# Fitting a minibinder to a DUF3052 domain-containing protein

This site on a DUF3052 domain-containing protein from Cohnella posed a mixed chemical problem. Leucine, isoleucine and phenylalanine side chains lay among loops that presented backbone polar groups and a few charges. A binder had to cover the greasy surface without leaving the neighbouring polar atoms cut off from both water and hydrogen-bond partners.

Target sequence: MSRYSTKTLSERLGLRPYQRLYFEGASLIYLNSLGPSPAGIRFLDSPEGPIDFIHLFVKTQADLEVRVPQLAKHLSPRGMLWVSWPKGCAMPHADVGEEAVAKIGTACGLSGVKDCEIDETWTGRKFVYRKKGRPRSTGFASVPHPAAVGWPDRREFLLASAGAR

Starting minibinder, 68 residues: MTLEERRREIVREAIRWLKENPSDNPQVRAKQQMFIHIAKQMLKDPDSPITERHLADLRQLYEQMKAQ

Co-folded model of the target and the binder:
Amino acid sequence: MSRYSTKTLSERLGLRPYQRLYFEGASLIYLNSLGPSPAGIRFLDSPEGPIDFIHLFVKTQADLEVRVPQLAKHLSPRGMLWVSWPKGCAMPHADVGEEAVAKIGTACGLSGVKDCEIDETWTGRKFVYRKKGRPRSTGFASVPHPAAVGWPDRREFLLASAGAR
Amino acid sequence: MTLEERRREIVREAIRWLKENPSDNPQVRAKQQMFIHIAKQMLKDPDSPITERHLADLRQLYEQMKAQ
């Protein structure tokens, strides 16, 4: 019997080549599950500039309500924001669920378009801006990503980014 | 030693090694950067309780990055 699970997590989440990527609260199991990165992926250590692919993992209602609006501001108009929360009893102190995630997405002008099981602990929902509510680029779109030209030494690149921007 | 303590030891070792050994391959370096980002955040705010399988997966991921 053929299995859809032959796709990597990155393929299932829709990560594409040359995207600017940020994630927050992710586990190392998530990183392992993503599989090989598509060509030209630009990982950001902090959520700056327009971002094409954001994945937020939250364990509490409070973090959900604080982080989703903040990250949405950095989401490129055609980007995707994955929001993940704990499955069932995987995290006993978690106070966040599907209804809260749907509510905050709507409040931020986002539309939930796909659900995906991330791993044994986390489920997720993909949000995109609604066409009518899609923001114009807000000053981030005209600033090239500092790592767009290649991969200098990590220390050197981070210092240059911190100094000029 | 608890599973959590063993996880923290592996994670700290991995962060040190990866910072000292950045890859010249941009695709590999991106995965290293992702690992360090997650590992630093995990040390500050541990997620759910762990299992022996989680530790094995962590060790395997670290060894894969060392080999690249």
């Amino acid at each position: 019997m053929s299995r859809y699970s032959t796709k990597t997590l990155s393929e299932r989440l829709g990560l594409r080549p040359y995207q600017r990527l940020y994630f927050e609260g992710a586990s190392l199991i998530y990183l392992n599950s993503l599989g090989p990165s598509p060509a030209g992926i630009r990982f950001l250590d902090s959520p700056e500039g327009p971002i094409d692919f954001i994945h937020l993992f939250v364990k509490t209602q409070a973090d959900l309500e604080v982080r989703v609006p903040q990250l949405a501001k950095h989401l490129s108009p055609r980007g995707m924001l994955w929001v993940s929360w704990p499955k069932g009893c995987a995290m006993p102190h978690a106070d966040v669920g599907e209804e809260a995630v749907a509510k905050i997405g709507t409040a931020c002008g986002l539309s939930g378009v796909k659900d995906c099981e991330i791993d044994e602990t986390w489920t997720g929902r993909k949000f995109v801006y609604r066409k009518k509510g899609r923001p114009r680029s807000t000053g981030f779109a005209s600033v090239p990503h500092p790592a767009a030209v290649g991969w200098p030494d990590r220390r050197e690149f981070l210092l240059a980014s911190a100094g000029a921007r | 030693m608890t599973l959590e303590e063993r996880r923290r030891e592996i994670v700290r070792e991995a962060i040190r090694w990866l910072k000292e050994n950045p890859s010249d391959n941009p695709q590999v370096r991106a995965k290293q950067q992702m690992f360090i980002h997650i590992a630093k955040q995990m040390l500050k705010d541990p997620d759910s309780p762990i299992t022996e399988r989680h530790l094995a997966d962590l060790r395997q991921l670290y060894e894969q990055m060392k080999a690249q």

Every structure and binding outcome here came from prediction, and none was measured. Each candidate was compared with the parent sequence, meaning the best design up to that point. All substitutions were in the binder.

## 1. Ile38→Val

Ile38→Val was predicted to be harmless. From the binder's second helix, isoleucine had touched target Phe23, Ala26, Ser27, Leu28 and Leu31. Valine, one carbon smaller, kept only the middle three, which apparently sufficed. With nothing gained, the parent sequence stayed.

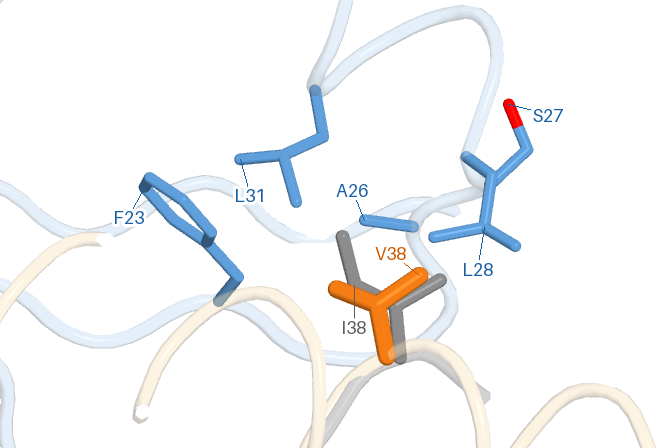
Ile38→Val, with the old side chain in gray, the new one in orange, and target Phe23, Ala26, Ser27, Leu28 and Leu31 in blue. Throughout, dashed lines are the polar contacts of just the one model drawn; a bond that most other predictions lack is treated as absent in the text.

## 2. Gln27→Leu

Gln27→Leu was expected to leave affinity about the same and was not kept. The helix 2 glutamine had hydrogen-bonded to the backbone of target Ser37, whereas leucine only grazed that loop. The bond may have been worth little because water could replace it.

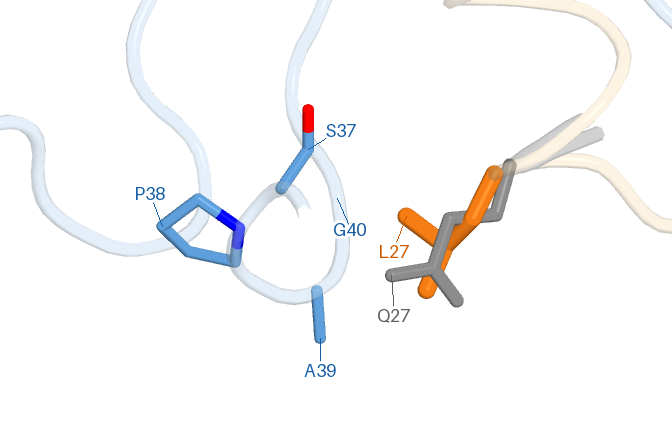
Gln27→Leu beside target Ser37, Pro38, Ala39 and Gly40.

## 3. His37→Leu/Ile38→Leu/Gln41→Asn

The His37→Leu/Ile38→Leu/Gln41→Asn candidate was expected to be a much weaker binder and was dropped. Leucine could not reproduce the hydrogen bonds from binder His37 to the target's Asp45 and Phe23 backbone. Binder Leu38 lost target Phe23 and Ser27, and the shorter Asn41 missed the backbone bond to target Gly25. The pose also shifted. Losing several hydrogen bonds along helix 2 plausibly hurt, although no single substitution could be blamed.

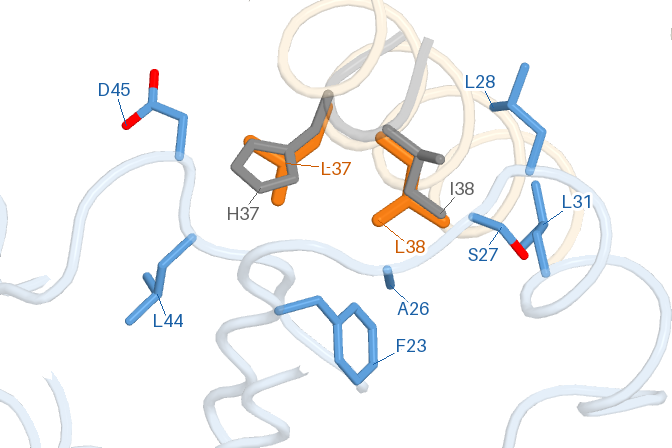
His37→Leu and Ile38→Leu among target residues including Phe23, Leu28, Leu31 and Asp45.

## 4. Ser48→Asp

Ser48→Asp was expected to enhance affinity, and it entered the parent sequence. The serine, in a binder loop, had made no lasting contact, but aspartate formed a salt bridge with target Lys59. Binder Gln41 also gained a hydrogen bond to the backbone of target Ala26. The new charge pair was a likely source of the benefit.

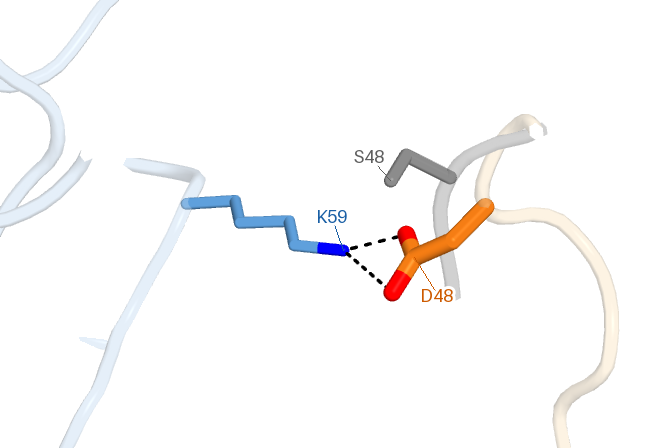
Ser48→Asp near target Lys59, with the old binder laid onto the new pose.

## 5. Ile38→Val/Asp48→Leu/Asp57→Ile

Together, Ile38→Val/Asp48→Leu/Asp57→Ile were predicted to be helpful, and all three were carried forward. The binder settled into a different pose, with Val38 giving up target Phe23 and Leu48 losing the bridge to target Lys59. On helix 3, however, binder Ile57 lay against target Leu28, Ile29 and Asn32, where aspartate had held no stable contact. That added hydrophobic coverage may have outweighed the losses, though this candidate alone could not assign the credit.

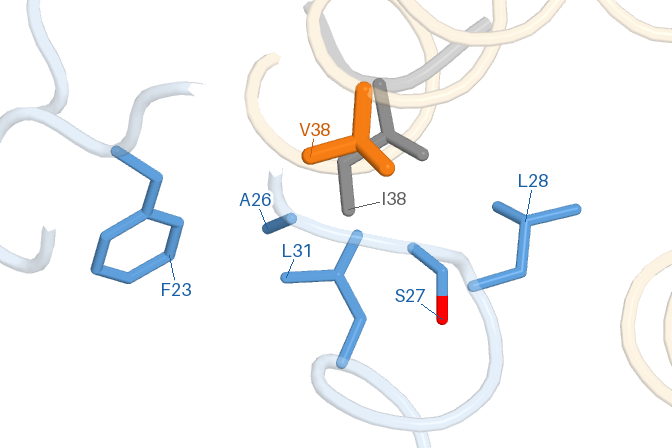
Ile38→Val against target Phe23, Ala26, Ser27, Leu28 and Leu31, with the old binder superimposed on the new pose.

## 6. Val38→Met

Val38→Met was predicted to be very harmful, so valine stayed. Methionine reached target Phe23 and Tyr30 but left Leu28, and as the binder moved, its Leu58 also lost that target leucine. Since isoleucine and valine had performed alike, the position seemed to suit a compact, β-branched side chain better than a long, flexible one.

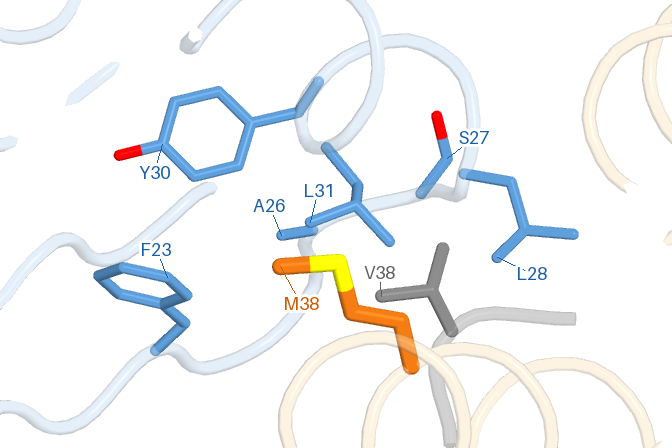
Val38→Met with target Phe23, Ala26, Ser27, Leu28, Tyr30 and Leu31.

## 7. Ala30→Ser/Ala39→Gly/Leu58→Ser

Ala30→Ser/Ala39→Gly/Leu58→Ser was expected to reduce affinity and was set aside. In an altered pose, binder Ser30 gained a hydrogen bond to the backbone of target Ile41. Meanwhile, binder Gly39 lost alanine's faint contact with target Leu28, and binder Ser58 only brushed that residue where leucine had packed against it. Thinner coverage and glycine's poor helix propensity were both possible causes.

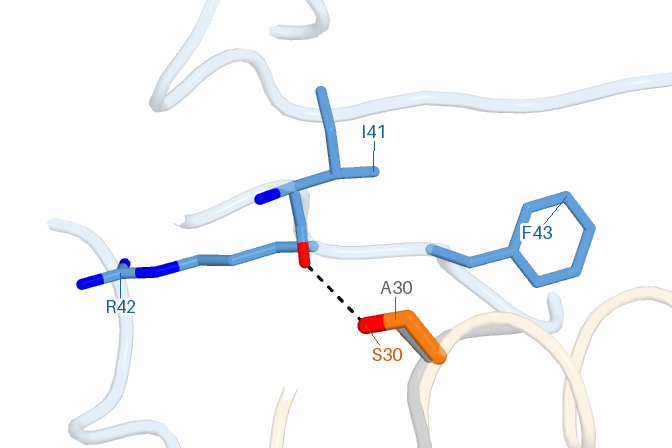
Ala30→Ser beside target Ile41, Arg42 and Phe43, with the old binder overlaid on the new pose.

## 8. Ile57→Gln

A much weaker binder was expected from Ile57→Gln, which was not adopted. Glutamine lost target Leu28 and only skimmed Ile29 and Asn32, while binder Phe35, Met42 and His54 each lost a contact too. A long side chain with a polar tip apparently could not replace isoleucine's close fit, supporting a role for Ile57 in candidate 5.

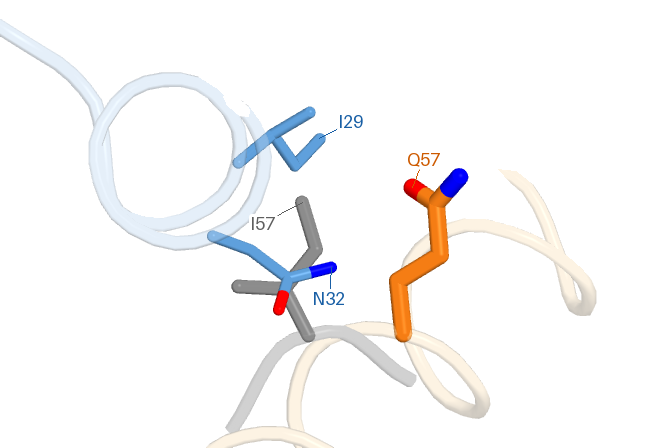
Ile57→Gln near target Ile29 and Asn32, with the old binder placed on the new pose.

## 9. Leu58→Thr

Leu58→Thr was predicted to be harmless, and the parent sequence remained as it was. The smaller helix 3 residue hardly reached target Leu28, against which leucine had rested. Other binder residues around that target leucine may have made full contact from position 58 dispensable.

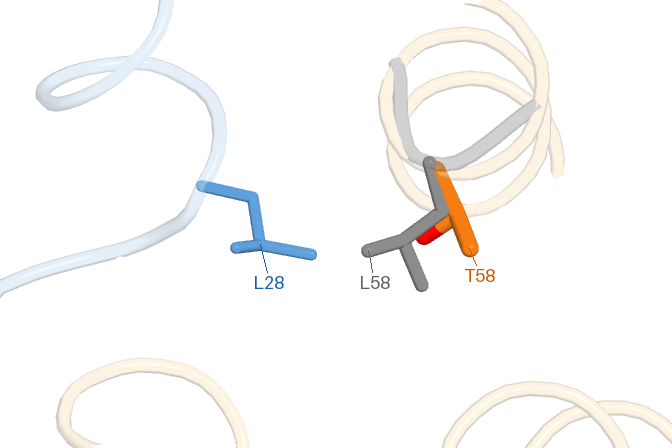
Leu58→Thr next to target Leu28.

## 10. Gln27→Phe/Phe35→Tyr/Val38→Gly

Gln27→Phe/Phe35→Tyr/Val38→Gly was expected to reduce affinity sharply and was discarded. Binder Phe27 lost glutamine's backbone bonds to target Ser37 and Pro38, and binder Tyr35 kept target Leu28 but not Leu31. Glycine, having no side chain, scarcely met the patch that valine had covered. The pose changed, and the salt bridge from binder Arg53 to target Glu120 disappeared. Emptying position 38 was a reasonable suspect, but it was not tested alone.

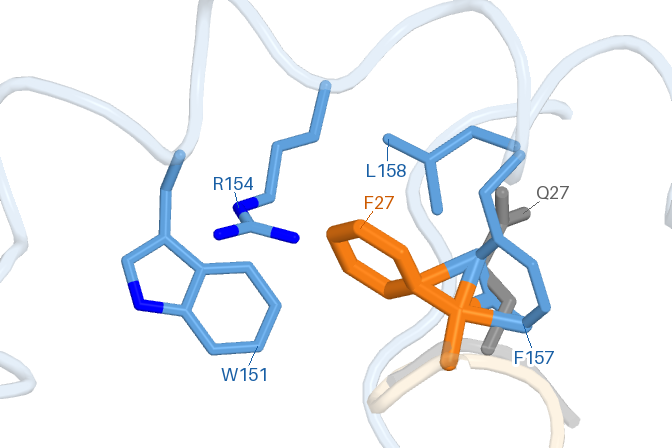
Gln27→Phe with target Trp151, Arg154, Phe157 and Leu158, the old binder laid onto the new pose.

## 11. Pro22→Met/Asp24→Gln/His54→Leu

The combination Pro22→Met/Asp24→Gln/His54→Leu was predicted to be strongly harmful and went no further. In a binder loop, Met22 lost proline's contact with target Leu158, while position 24 stayed uninvolved. On helix 3, binder Leu54 touched only target Ile29, where histidine had spanned Leu28 as well. A looser loop or poorer packing could have contributed, but contacts were also gained elsewhere, leaving the size of the drop unexplained.

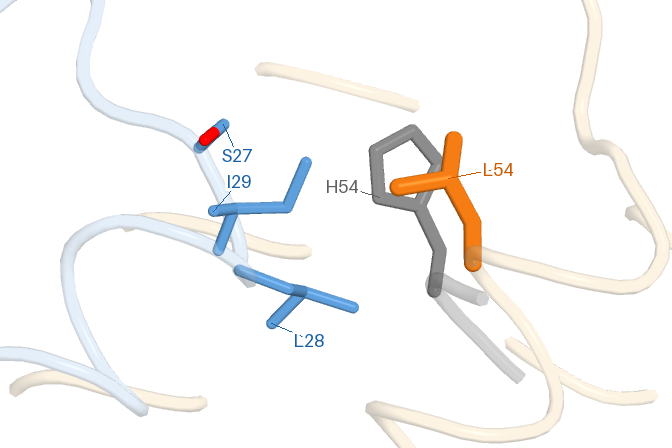
His54→Leu facing target Ser27, Leu28 and Ile29.

## 12. Ile57→Thr

With Ile57→Thr, expected affinity was essentially unchanged, and isoleucine was retained. Threonine held the same contacts with target Leu28, Ile29 and Asn32. Binder Gln60 and Leu61 gained contacts, while binder His54 lost target Leu28. Threonine shares isoleucine's β-branching, which glutamine lacks, so shape may have mattered more here than hydrophobicity alone.

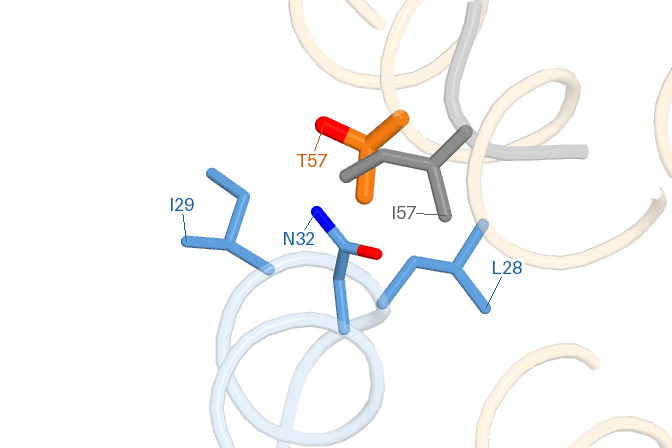
Ile57→Thr against target Leu28, Ile29 and Asn32.

## 13. Asp24→Ala/His37→Asn/Leu58→Phe

Asp24→Ala/His37→Asn/Leu58→Phe was expected to give a far weaker binder and was rejected. Binder position 24 still had no regular partner, and Phe58 preserved the contact with target Leu28. Binder His37 had lain against target Tyr22, Phe43 and Asp45 and bonded to the Phe23 backbone, but asparagine offered only a hydrogen bond to that aspartate. As in candidate 3, this pointed toward the histidine without isolating it.

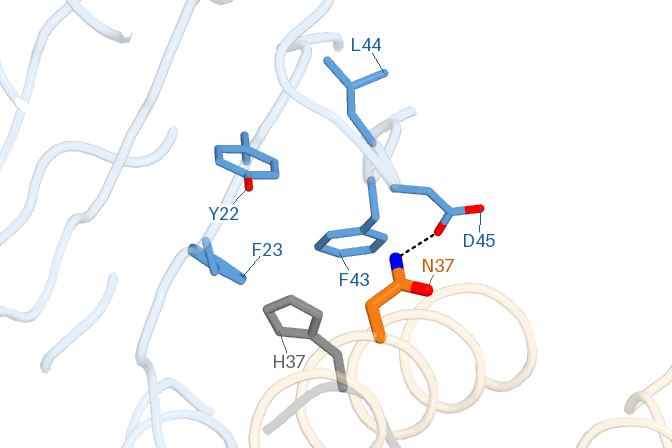
His37→Asn among target Tyr22, Phe23, Phe43, Leu44 and Asp45.

## 14. Arg29→Tyr

Arg29→Tyr was predicted to be harmless but was not taken forward. The helix 2 arginine had lacked a consistent partner, whereas tyrosine leaned on target Trp151, and binder Gln33 picked up target Phe43. These additions may have been too peripheral to matter.

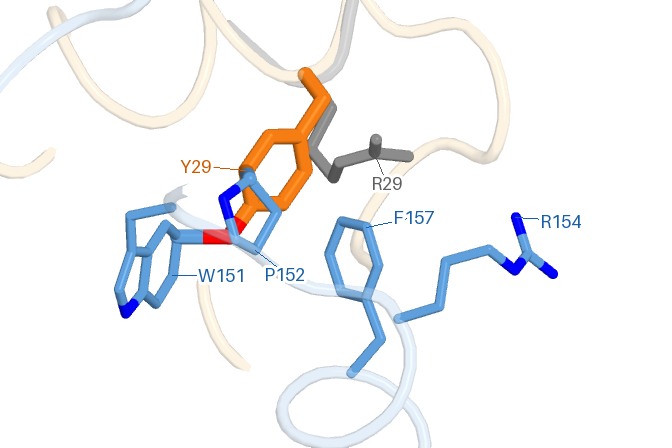
Arg29→Tyr near target Trp151, Pro152, Arg154 and Phe157.

## 15. Ala30→Thr

Neither a stronger nor a weaker binder was expected from Ala30→Thr, so alanine remained. It had only grazed target Ile41 and Phe43 from helix 2, and threonine made fuller contact with the isoleucine. The extra buried surface was perhaps too small to count.

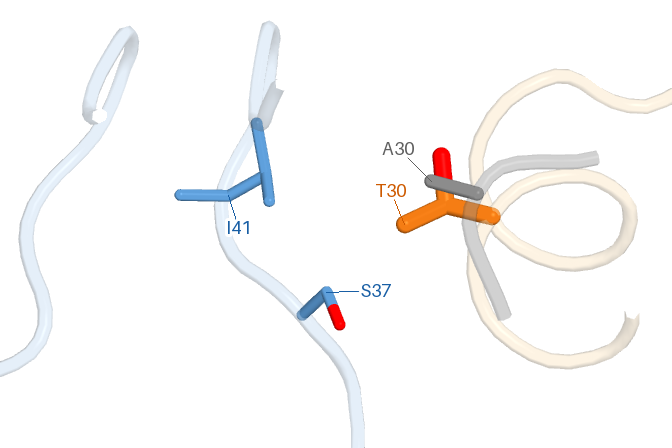
Ala30→Thr beside target Ser37 and Ile41.

## 16. Phe35→Tyr

On its own, Phe35→Tyr was expected to enhance affinity, and it was kept. Both rings packed from helix 2 against target Leu28 and Leu31. The pose shifted, but no hydrogen bond to the target appeared for the hydroxyl, so the contacts did not explain the gain. The same substitution had been part of candidate 10, showing how a combination can hide a useful change.

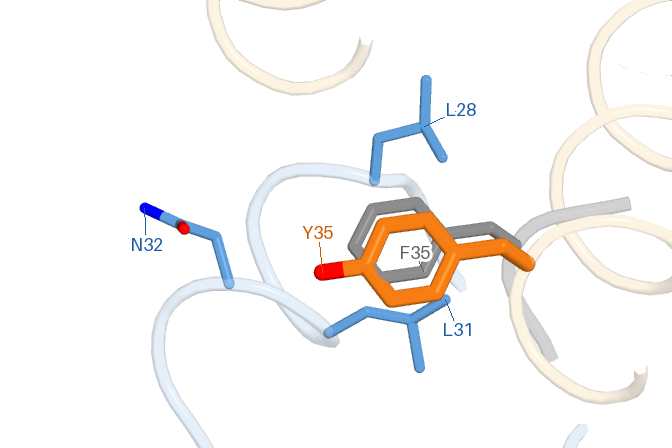
Phe35→Tyr with target Leu28, Leu31 and Asn32.

## The resulting design

Candidate 16 was the best overall, differing from the start by Phe35→Tyr/Ile38→Val/Ser48→Leu/Asp57→Ile. It was expected to be a much stronger binder than the starting design, and its interface was modelled with confidence.

Final sequence: MTLEERRREIVREAIRWLKENPSDNPQVRAKQQMYIHVAKQMLKDPDLPITERHLAILRQLYEQMKAQ

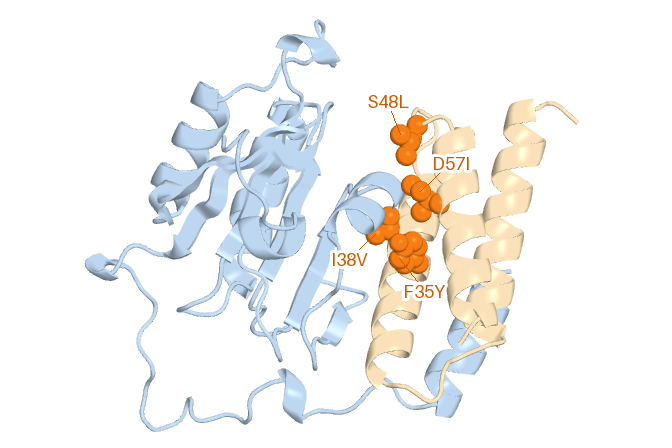
The whole final complex, with the target in pale blue, the binder in pale orange and the side chains that differ from the start as orange spheres.

## What this target wanted from a binder

The predictions favored two helices closing around target Leu28, Ile29 and Leu31. Binder Met34, Tyr35, Val38 and Met42 supplied one side, and His54, Ile57 and Leu58 the other. The clearest preferences were for compact, β-branched side chains: valine or isoleucine at binder position 38, and isoleucine or threonine at 57. Tyrosine was preferred to phenylalanine at 35, while 58 tolerated threonine.

Around that core, the favored design hydrogen-bonded to the target backbone through binder His37, Gln41 and the more replaceable Gln27. Binder Arg53 paired with target Glu120, and the binder's own Asp45 with target Lys59. Aspartate at binder position 48 had also helped, though a better design did without it.

The predictions argued against methionine at binder position 38 and glutamine at 57. Less directly, they cautioned against glycine at 38 and against replacing binder His37 or His54. Extra contacts from positions 29 and 30 brought no predicted benefit, so the results favored a close fit around the target's leucines over a wider footprint.